# Designing a nanobody against a Bacillaceae cupin

The site on this cupin type-2 domain-containing protein from Bacillaceae poses a mixed chemical problem. A helix places glutamates and a lysine beside hydrophobic side chains, while a nearby strand offers backbone groups for hydrogen bonding. A binder has to cover the greasy surface without leaving the polar groups buried and unpaired.

Target sequence: MDVKKASIKKGVGGKFEEVIKELLPAYTGYVEVQHDIAFQTHPSHTHPTDEILHILEGSIYFTVERDTVLCQAGDRIHLPKQTVHSSKAGPDGCTYVISILK

Starting nanobody: QWQLVESGGGLVQAGGSLRLSCTASGFTFPINLMGWYRQTAGNEREWVAAITSSGSTTYADSVKGRFTISRDNAKNTVYLQMNSLKPEDTAVYYCAAVTRDPDNPNIYYPYWGQGTPVTVSS

A model of the two together, with the target as the first chain:
Amino acid sequence: MDVKKASIKKGVGGKFEEVIKELLPAYTGYVEVQHDIAFQTHPSHTHPTDEILHILEGSIYFTVERDTVLCQAGDRIHLPKQTVHSSKAGPDGCTYVISILK
Amino acid sequence: QWQLVESGGGLVQAGGSLRLSCTASGFTFPINLMGWYRQTAGNEREWVAAITSSGSTTYADSVKGRFTISRDNAKNTVYLQMNSLKPEDTAVYYCAAVTRDPDNPNIYYPYWGQGTPVTVSS
Repeated sequence: MDVKKASIKKGVGGKFEEVIKELLPAYTGYVEVQHDIAFQTHPSHTHPTDEILHILEGSIYFTVERDTVLCQAGDRIHLPKQTVHSSKAGPDGCTYVISILK
Repeated sequence: QWQLVESGGGLVQAGGSLRLSCTASGFTFPINLMGWYRQTAGNEREWVAAITSSGSTTYADSVKGRFTISRDNAKNTVYLQMNSLKPEDTAVYYCAAVTRDPDNPNIYYPYWGQGTPVTVSS
């Protein structure tokens, strides 16, 4: 399958250590913690690798292609490689983890 | 300089038991997660078991009920008790420790031991 679709799973939940345990890639890779301030934007872009994002605190408006979804704490985003996306943090900012396969 | 020192691998007959251990030292930050992965020739490493600093455990389906992971936080040591071993458990077993990267503290990175071979004869 050349292209997988992005997906957003609501209400997955989890504390930080449980989330990194679940999201740590196979035998290689890492988890990055990102802290967006209120209304911080990330303009449209792609990544060469698959990523999983998990919202720990706050909220973020996440746009894939033309669809925007408000993601809140406990929500998880599966983002296949080469998927065009953008984001804007909500009024209280957003803390989230990004799982990156090396 | 950090170290992960593994022990307990070896040759055992099917149905037997082995206990692996791995001691972490020299890490700058507390270790959030410790665990075990395994690798057979020609394949990617596969996750086996993990344990958080609070003691929460998870297991791959293929080992549930046969393997038990435990951790001594005071010694920074993780153990894997492997019971009812099967030939398909034959692999090199790698200890992993997940903690902050001292140069990039927002990044949590798995640090790996050298691996300890386990052979289960049929």

Numbering runs sequentially along each chain, not by an antibody scheme. All structures and outcomes here are computed predictions rather than measurements.

At the start, the nanobody's CDR1 and CDR2 loops meet the target helix around E17, E18 and K21, while CDR3 follows the target strand from Y30 to V33. Each mutant carries one or two nanobody substitutions and is compared with the baseline, the best design so far.

1. Y109→W ranks higher than the starting design. The CDR3 tyrosine only grazes target G29 and Y30, whereas tryptophan packs against both, plausibly because its larger ring reaches more of the surface where the strand begins. W109 enters the baseline.

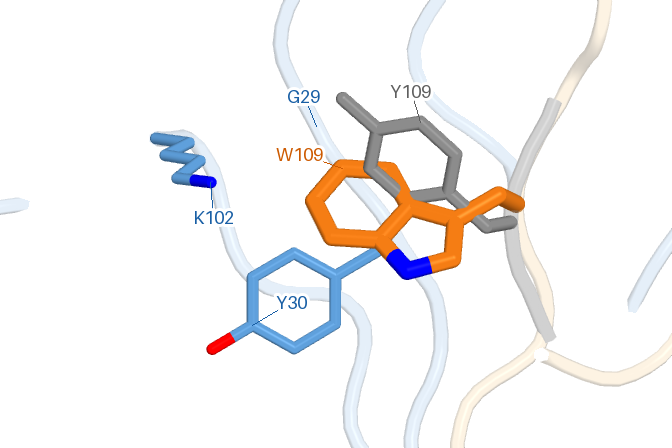
Y109→W near target G29, Y30 and K102, with the old side chain gray, the new one orange and target residues blue. These views use one predicted model apiece and draw its polar contacts as dashes; the discussion ignores those that don't recur across predictions.

2. T57→P brings a predicted gain and is kept. Neither residue at this CDR2 position does more than brush target K21. Elsewhere, binder S56 gains a backbone hydrogen bond to K21, binder Y37 gains a bond to the backbone of target P25, and binder W109 loses its packing on target G29. Proline may help indirectly by restricting the loop's shape.

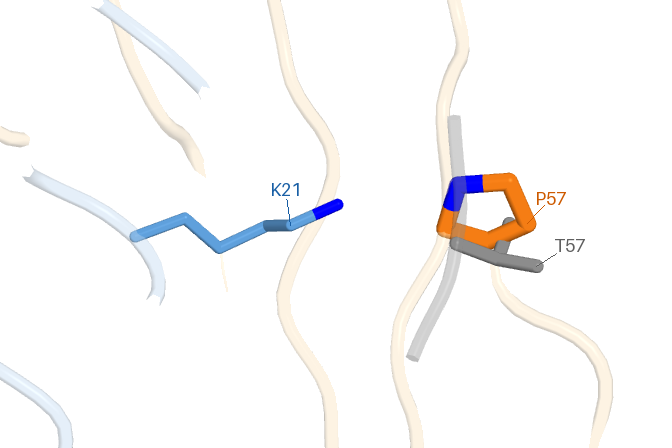
T57→P beside target K21.

3. T58→Q scores below the baseline. The CDR2 threonine both packs against target K21 and hydrogen-bonds to it, but glutamine retains only the packing. Its longer side chain probably puts the polar end out of position for the lysine.

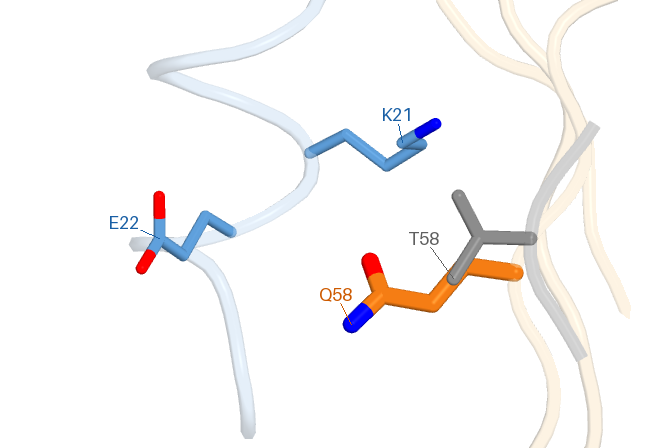
T58→Q with target K21 and E22.

4. T52→I/N106→S produces a large predicted loss. In CDR2, isoleucine keeps threonine's packing on target E17 and K21 and adds E18. In CDR3, serine preserves the backbone bond to target V33. However, the pose shifts, and the hydrogen bonds from binder Y37 to target P25 and binder T58 to target K21 disappear. Extra hydrophobic bulk against the charged helix may be responsible, though neither substitution is tested alone.

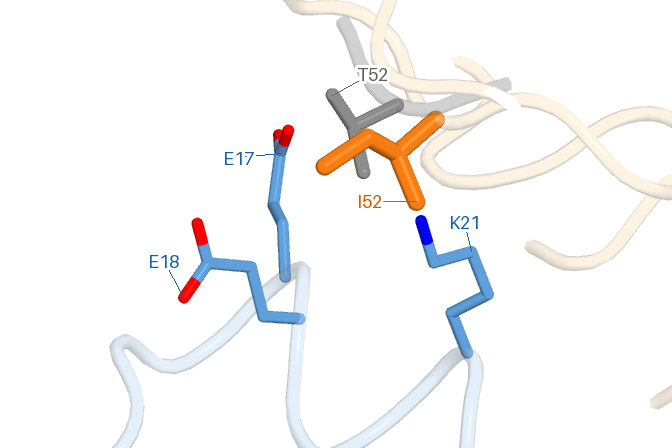
T52→I among target E17, E18 and K21.

5. With S56→T/I107→L, the modelled interface deteriorates sharply. Serine in CDR2 hydrogen-bonds to target E18 and K21, while threonine hardly reaches either. Leucine in CDR3 lies against target Y30 and E32 as isoleucine does, and binder Y37 loses its bond to target P25. The contacts suggest that threonine's added methyl disturbs a close polar fit, but leucine could contribute too.

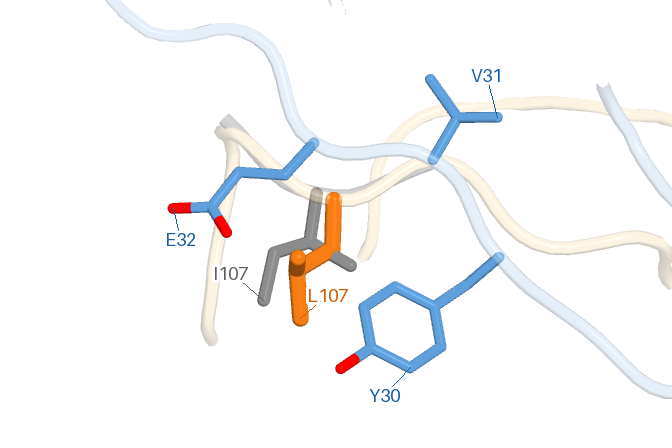
I107→L alongside target Y30, V31 and E32.

6. A96→I ranks about level with the baseline and is not adopted. At the base of CDR3, alanine's packing on target Y27 gives way to a glancing contact with target L24. The larger side chain seems to find little useful surface to bury.

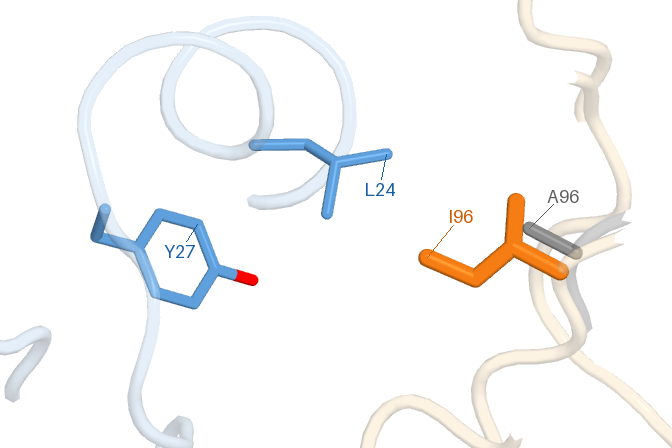
A96→I near target L24 and Y27.

7. Y108→Q is computed to be strongly unfavorable. The CDR3 tyrosine bridges helix and strand, packing against target F16 and V33 while its backbone bonds to that of V31. The mutant cannot be placed reliably, so its contacts are unknown, but glutamine is probably a poor replacement for an aromatic ring on this hydrophobic patch.

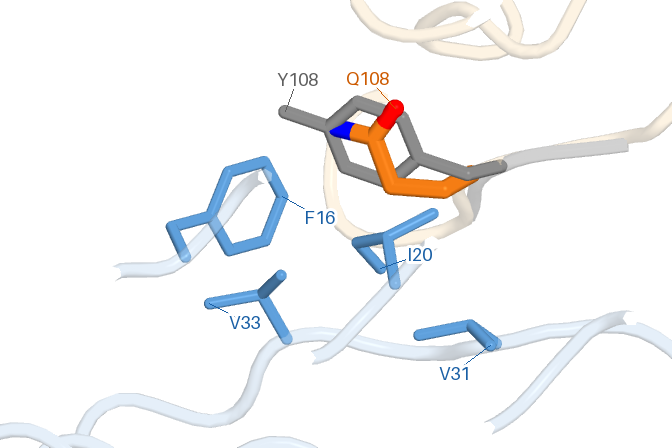
Y108→Q with target F16, I20, V31 and V33.

8. W109→Y leaves the ranking essentially unchanged, and the baseline keeps tryptophan. This reversal trades packing on target Y30 for light contact with G29 and Y30. Tryptophan's earlier advantage may have faded because its packing on G29 is already gone in the design carrying binder P57.

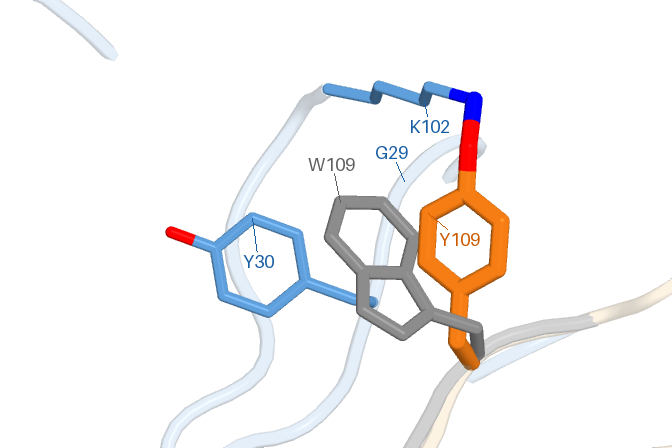
W109→Y near target G29, Y30 and K102.

9. L33→Q/V98→R ranks far lower and yields no dependable pose. In the baseline, the CDR1 leucine rests on target I20 and K21, and the CDR3 valine on target Y27. Putting an amide and a bulky positive charge into these packing sites is probably costly, although their effects cannot be separated.

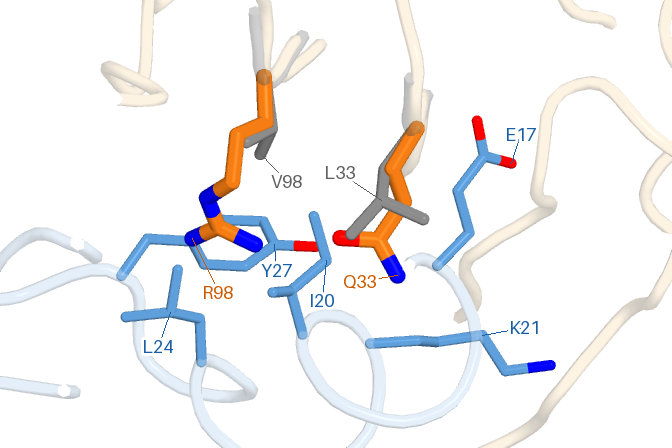
L33→Q/V98→R laid onto the baseline pose, with target E17, I20, K21, L24 and Y27.

10. S56→L scores far below the baseline. Leucine packs against target E18 and K21, but the hydrogen bonds that serine makes to them are gone. This single substitution isolates position 56 and suggests that nonpolar contact cannot replace a small hydroxyl-bearing partner for these charges.

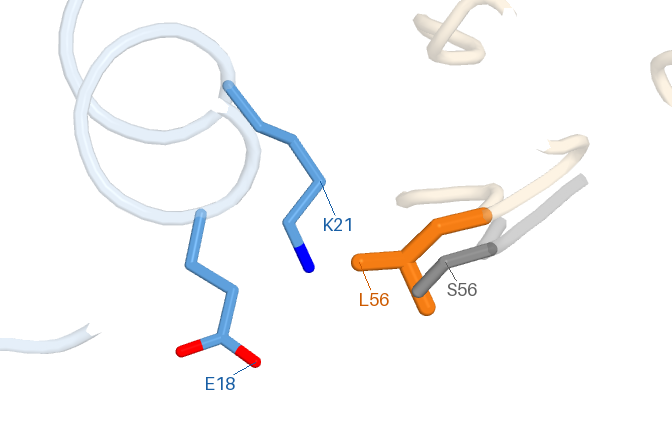
S56→L beside target E18 and K21.

11. With W109→K/P110→I, the modelled interface improves, and both CDR3 substitutions join the baseline. Lysine maintains the packing on target Y30. Isoleucine exchanges proline's contact with target Y27 for packing on L24 and G29, plus a backbone-to-backbone hydrogen bond with G29. Unlike proline, it has a backbone NH to donate, which may extend the pairing along the strand and outweigh the lost bond from binder Y37 to target P25. The gain still belongs to the pair.

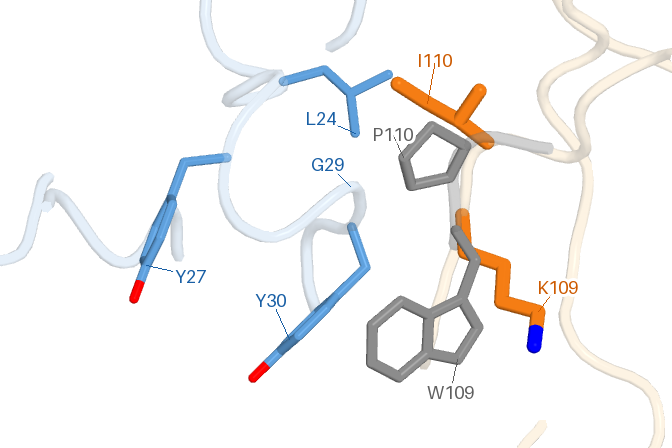
W109→K/P110→I with target L24, Y27, G29 and Y30.

12. V98→L/N106→D gives a predicted loss. Within CDR3, packing at position 98 moves from target L24 to I20, while aspartate keeps the backbone bond to target V33. Binder I110 loses its packing on target L24 and its bond to G29, and binder T58 loses its bond to target K21. The larger leucine may displace its neighbors, though the new charge could also matter.

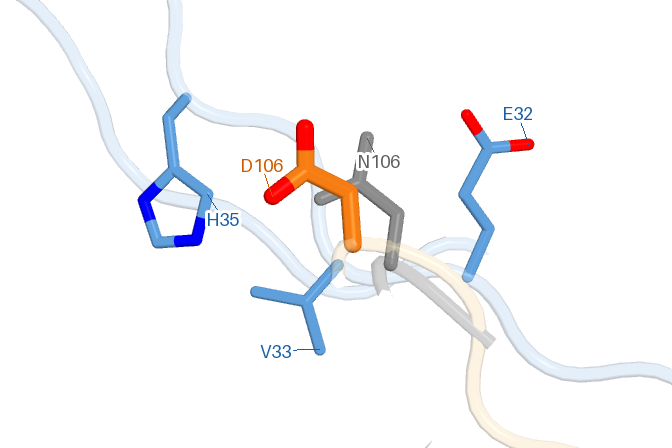
N106→D near target E32, V33 and H35.

13. N32→H/T58→S is computed to be favorable and becomes the baseline. Histidine in CDR1 preserves asparagine's packing and hydrogen bond with target E17 and also reaches target F16. Serine in CDR2 retains both kinds of contact with target K21. A ring that serves polar and aromatic neighbors at once is a plausible explanation, but its share of the gain is not isolated.

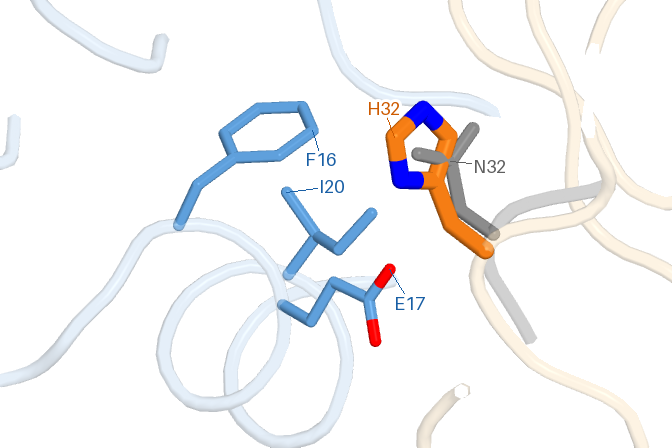
N32→H with target F16, E17 and I20.

14. S56→Y ranks far lower, with no trustworthy placement on the target. Tyrosine has a hydroxyl too, but holds it at the end of a large ring, probably too far out to reproduce serine's bonds to target E18 and K21.

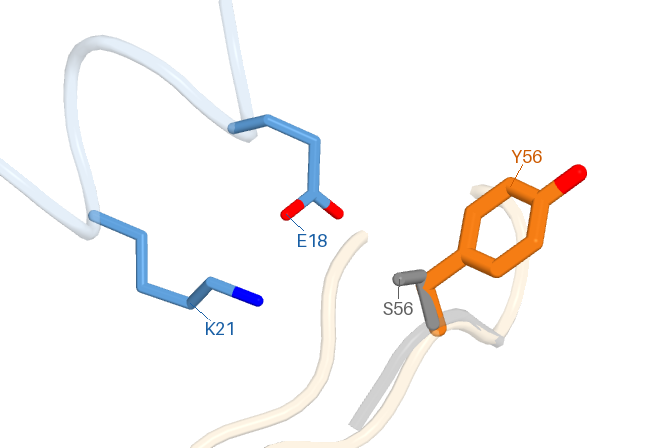
S56→Y beside target E18 and K21.

15. For S53→Y/Y108→L, the predicted loss is large. Position 53 in CDR2 keeps its backbone bond to target E17 but loses the side-chain bond. Leucine at 108 keeps its packing on target F16 and backbone bond to V31, yet no longer covers V33. Binder L33 also loses contact with target E17. Either substitution could be responsible, since both remove an interaction.

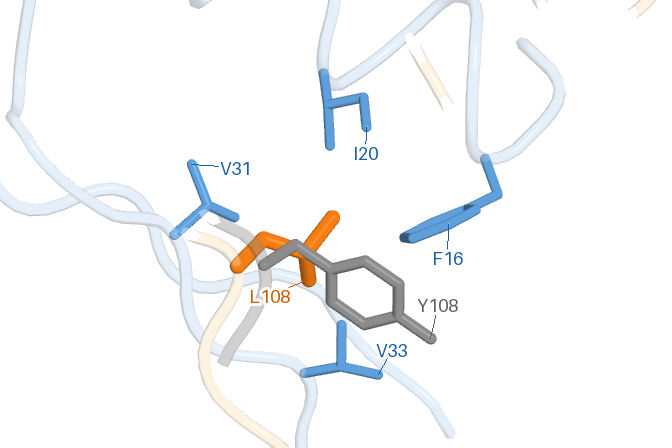
Y108→L with target F16, I20, V31 and V33.

16. L33→F/V98→D is computed to be highly unfavorable, and no reliable pose emerges. The baseline leucine fits against target E17, I20 and K21, and the valine against target L24. Phenylalanine may crowd the helix, aspartate may resist burial beside a hydrophobic residue, or both.

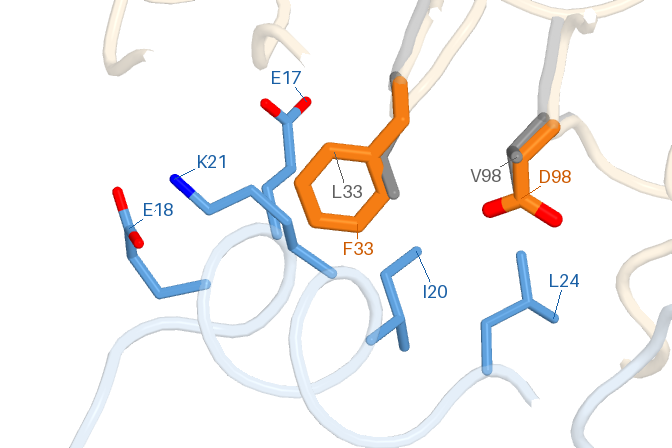
L33→F/V98→D laid onto the baseline pose, with target E17, E18, I20, K21 and L24.

17. A50→D/S53→H scores far below the baseline. In CDR2, aspartate keeps alanine's packing on target K21 and adds a salt bridge. Histidine, however, loses serine's bonds to target E17 and finds no stable contact. Binder H32 also lets go of E17, and binder L33 of target I20. The salt bridge apparently cannot offset this wider disruption, and its value alone remains unknown.

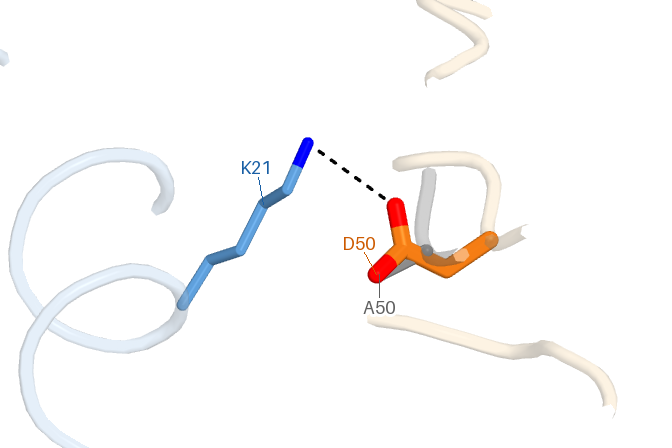
A50→D beside target K21.

18. With Y108→E, the modelled interface deteriorates greatly. Glutamate still packs on target V33 but leaves F16, hydrogen-bonds to H35 and moves its backbone bond from V31 to V33. Binder R100 and N106 also bond to target H35, suggesting that CDR3 slides along the strand, and binder E44 meets target T28. Meanwhile, binder H32 and S58 lose their bonds to the helix, and binder V98 leaves target L24. The new contacts seem a poor exchange for those lost.

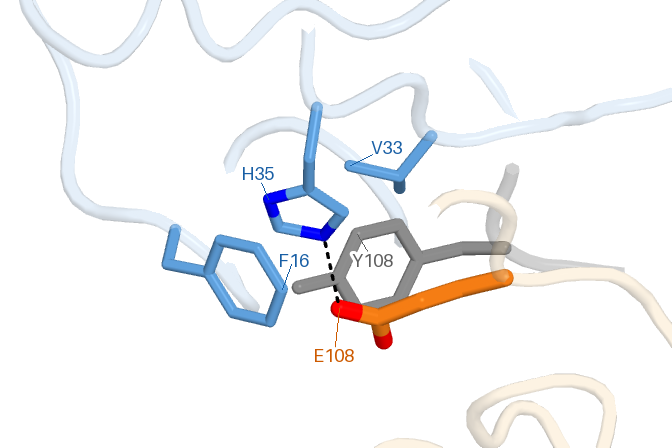
Y108→E with target F16, V33 and H35, the old binder laid onto the new pose.

The best design overall is mutant 13, which ranks far higher than the start and has a confidently predicted interface. Relative to the starting nanobody, it carries N32→H/T57→P/T58→S/Y109→K/P110→I.

Final sequence: QWQLVESGGGLVQAGGSLRLSCTASGFTFPIHLMGWYRQTAGNEREWVAAITSSGSPSYADSVKGRFTISRDNAKNTVYLQMNSLKPEDTAVYYCAAVTRDPDNPNIYKIYWGQGTPVTVSS

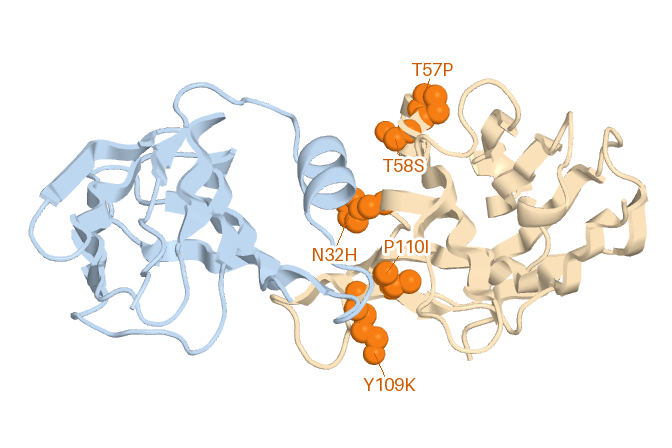
The final complex, with the target pale blue, the binder pale orange and side chains that differ from the start as orange spheres.

Along the target helix, the predictions favor small, well-placed polar side chains: binder S53 for target E17, binder S56 for target E18 and K21, and serine or threonine at binder position 58 for K21. Position 56 is the clearest case, since every mutant with a larger residue there ranks far lower. Proline is favored at 57, and histidine at 32, introduced together with S58, reaches both target E17 and F16.

Along the strand, the predictions favor backbone pairing supported by hydrophobic packing. Binder Y108 spans target F16 and V33, and binder positions 106, 108 and 110 pair with the backbone of target V33, V31 and G29. Position 109 accepts varied side chains, while aliphatic residues at binder 33, 98 and 110 cover target I20 and L24. The predictions argue against replacing the ring at 108 and, less directly because the substitutions come in pairs, against added bulk at 52 and 53 or added bulk or polarity at 33 and 98.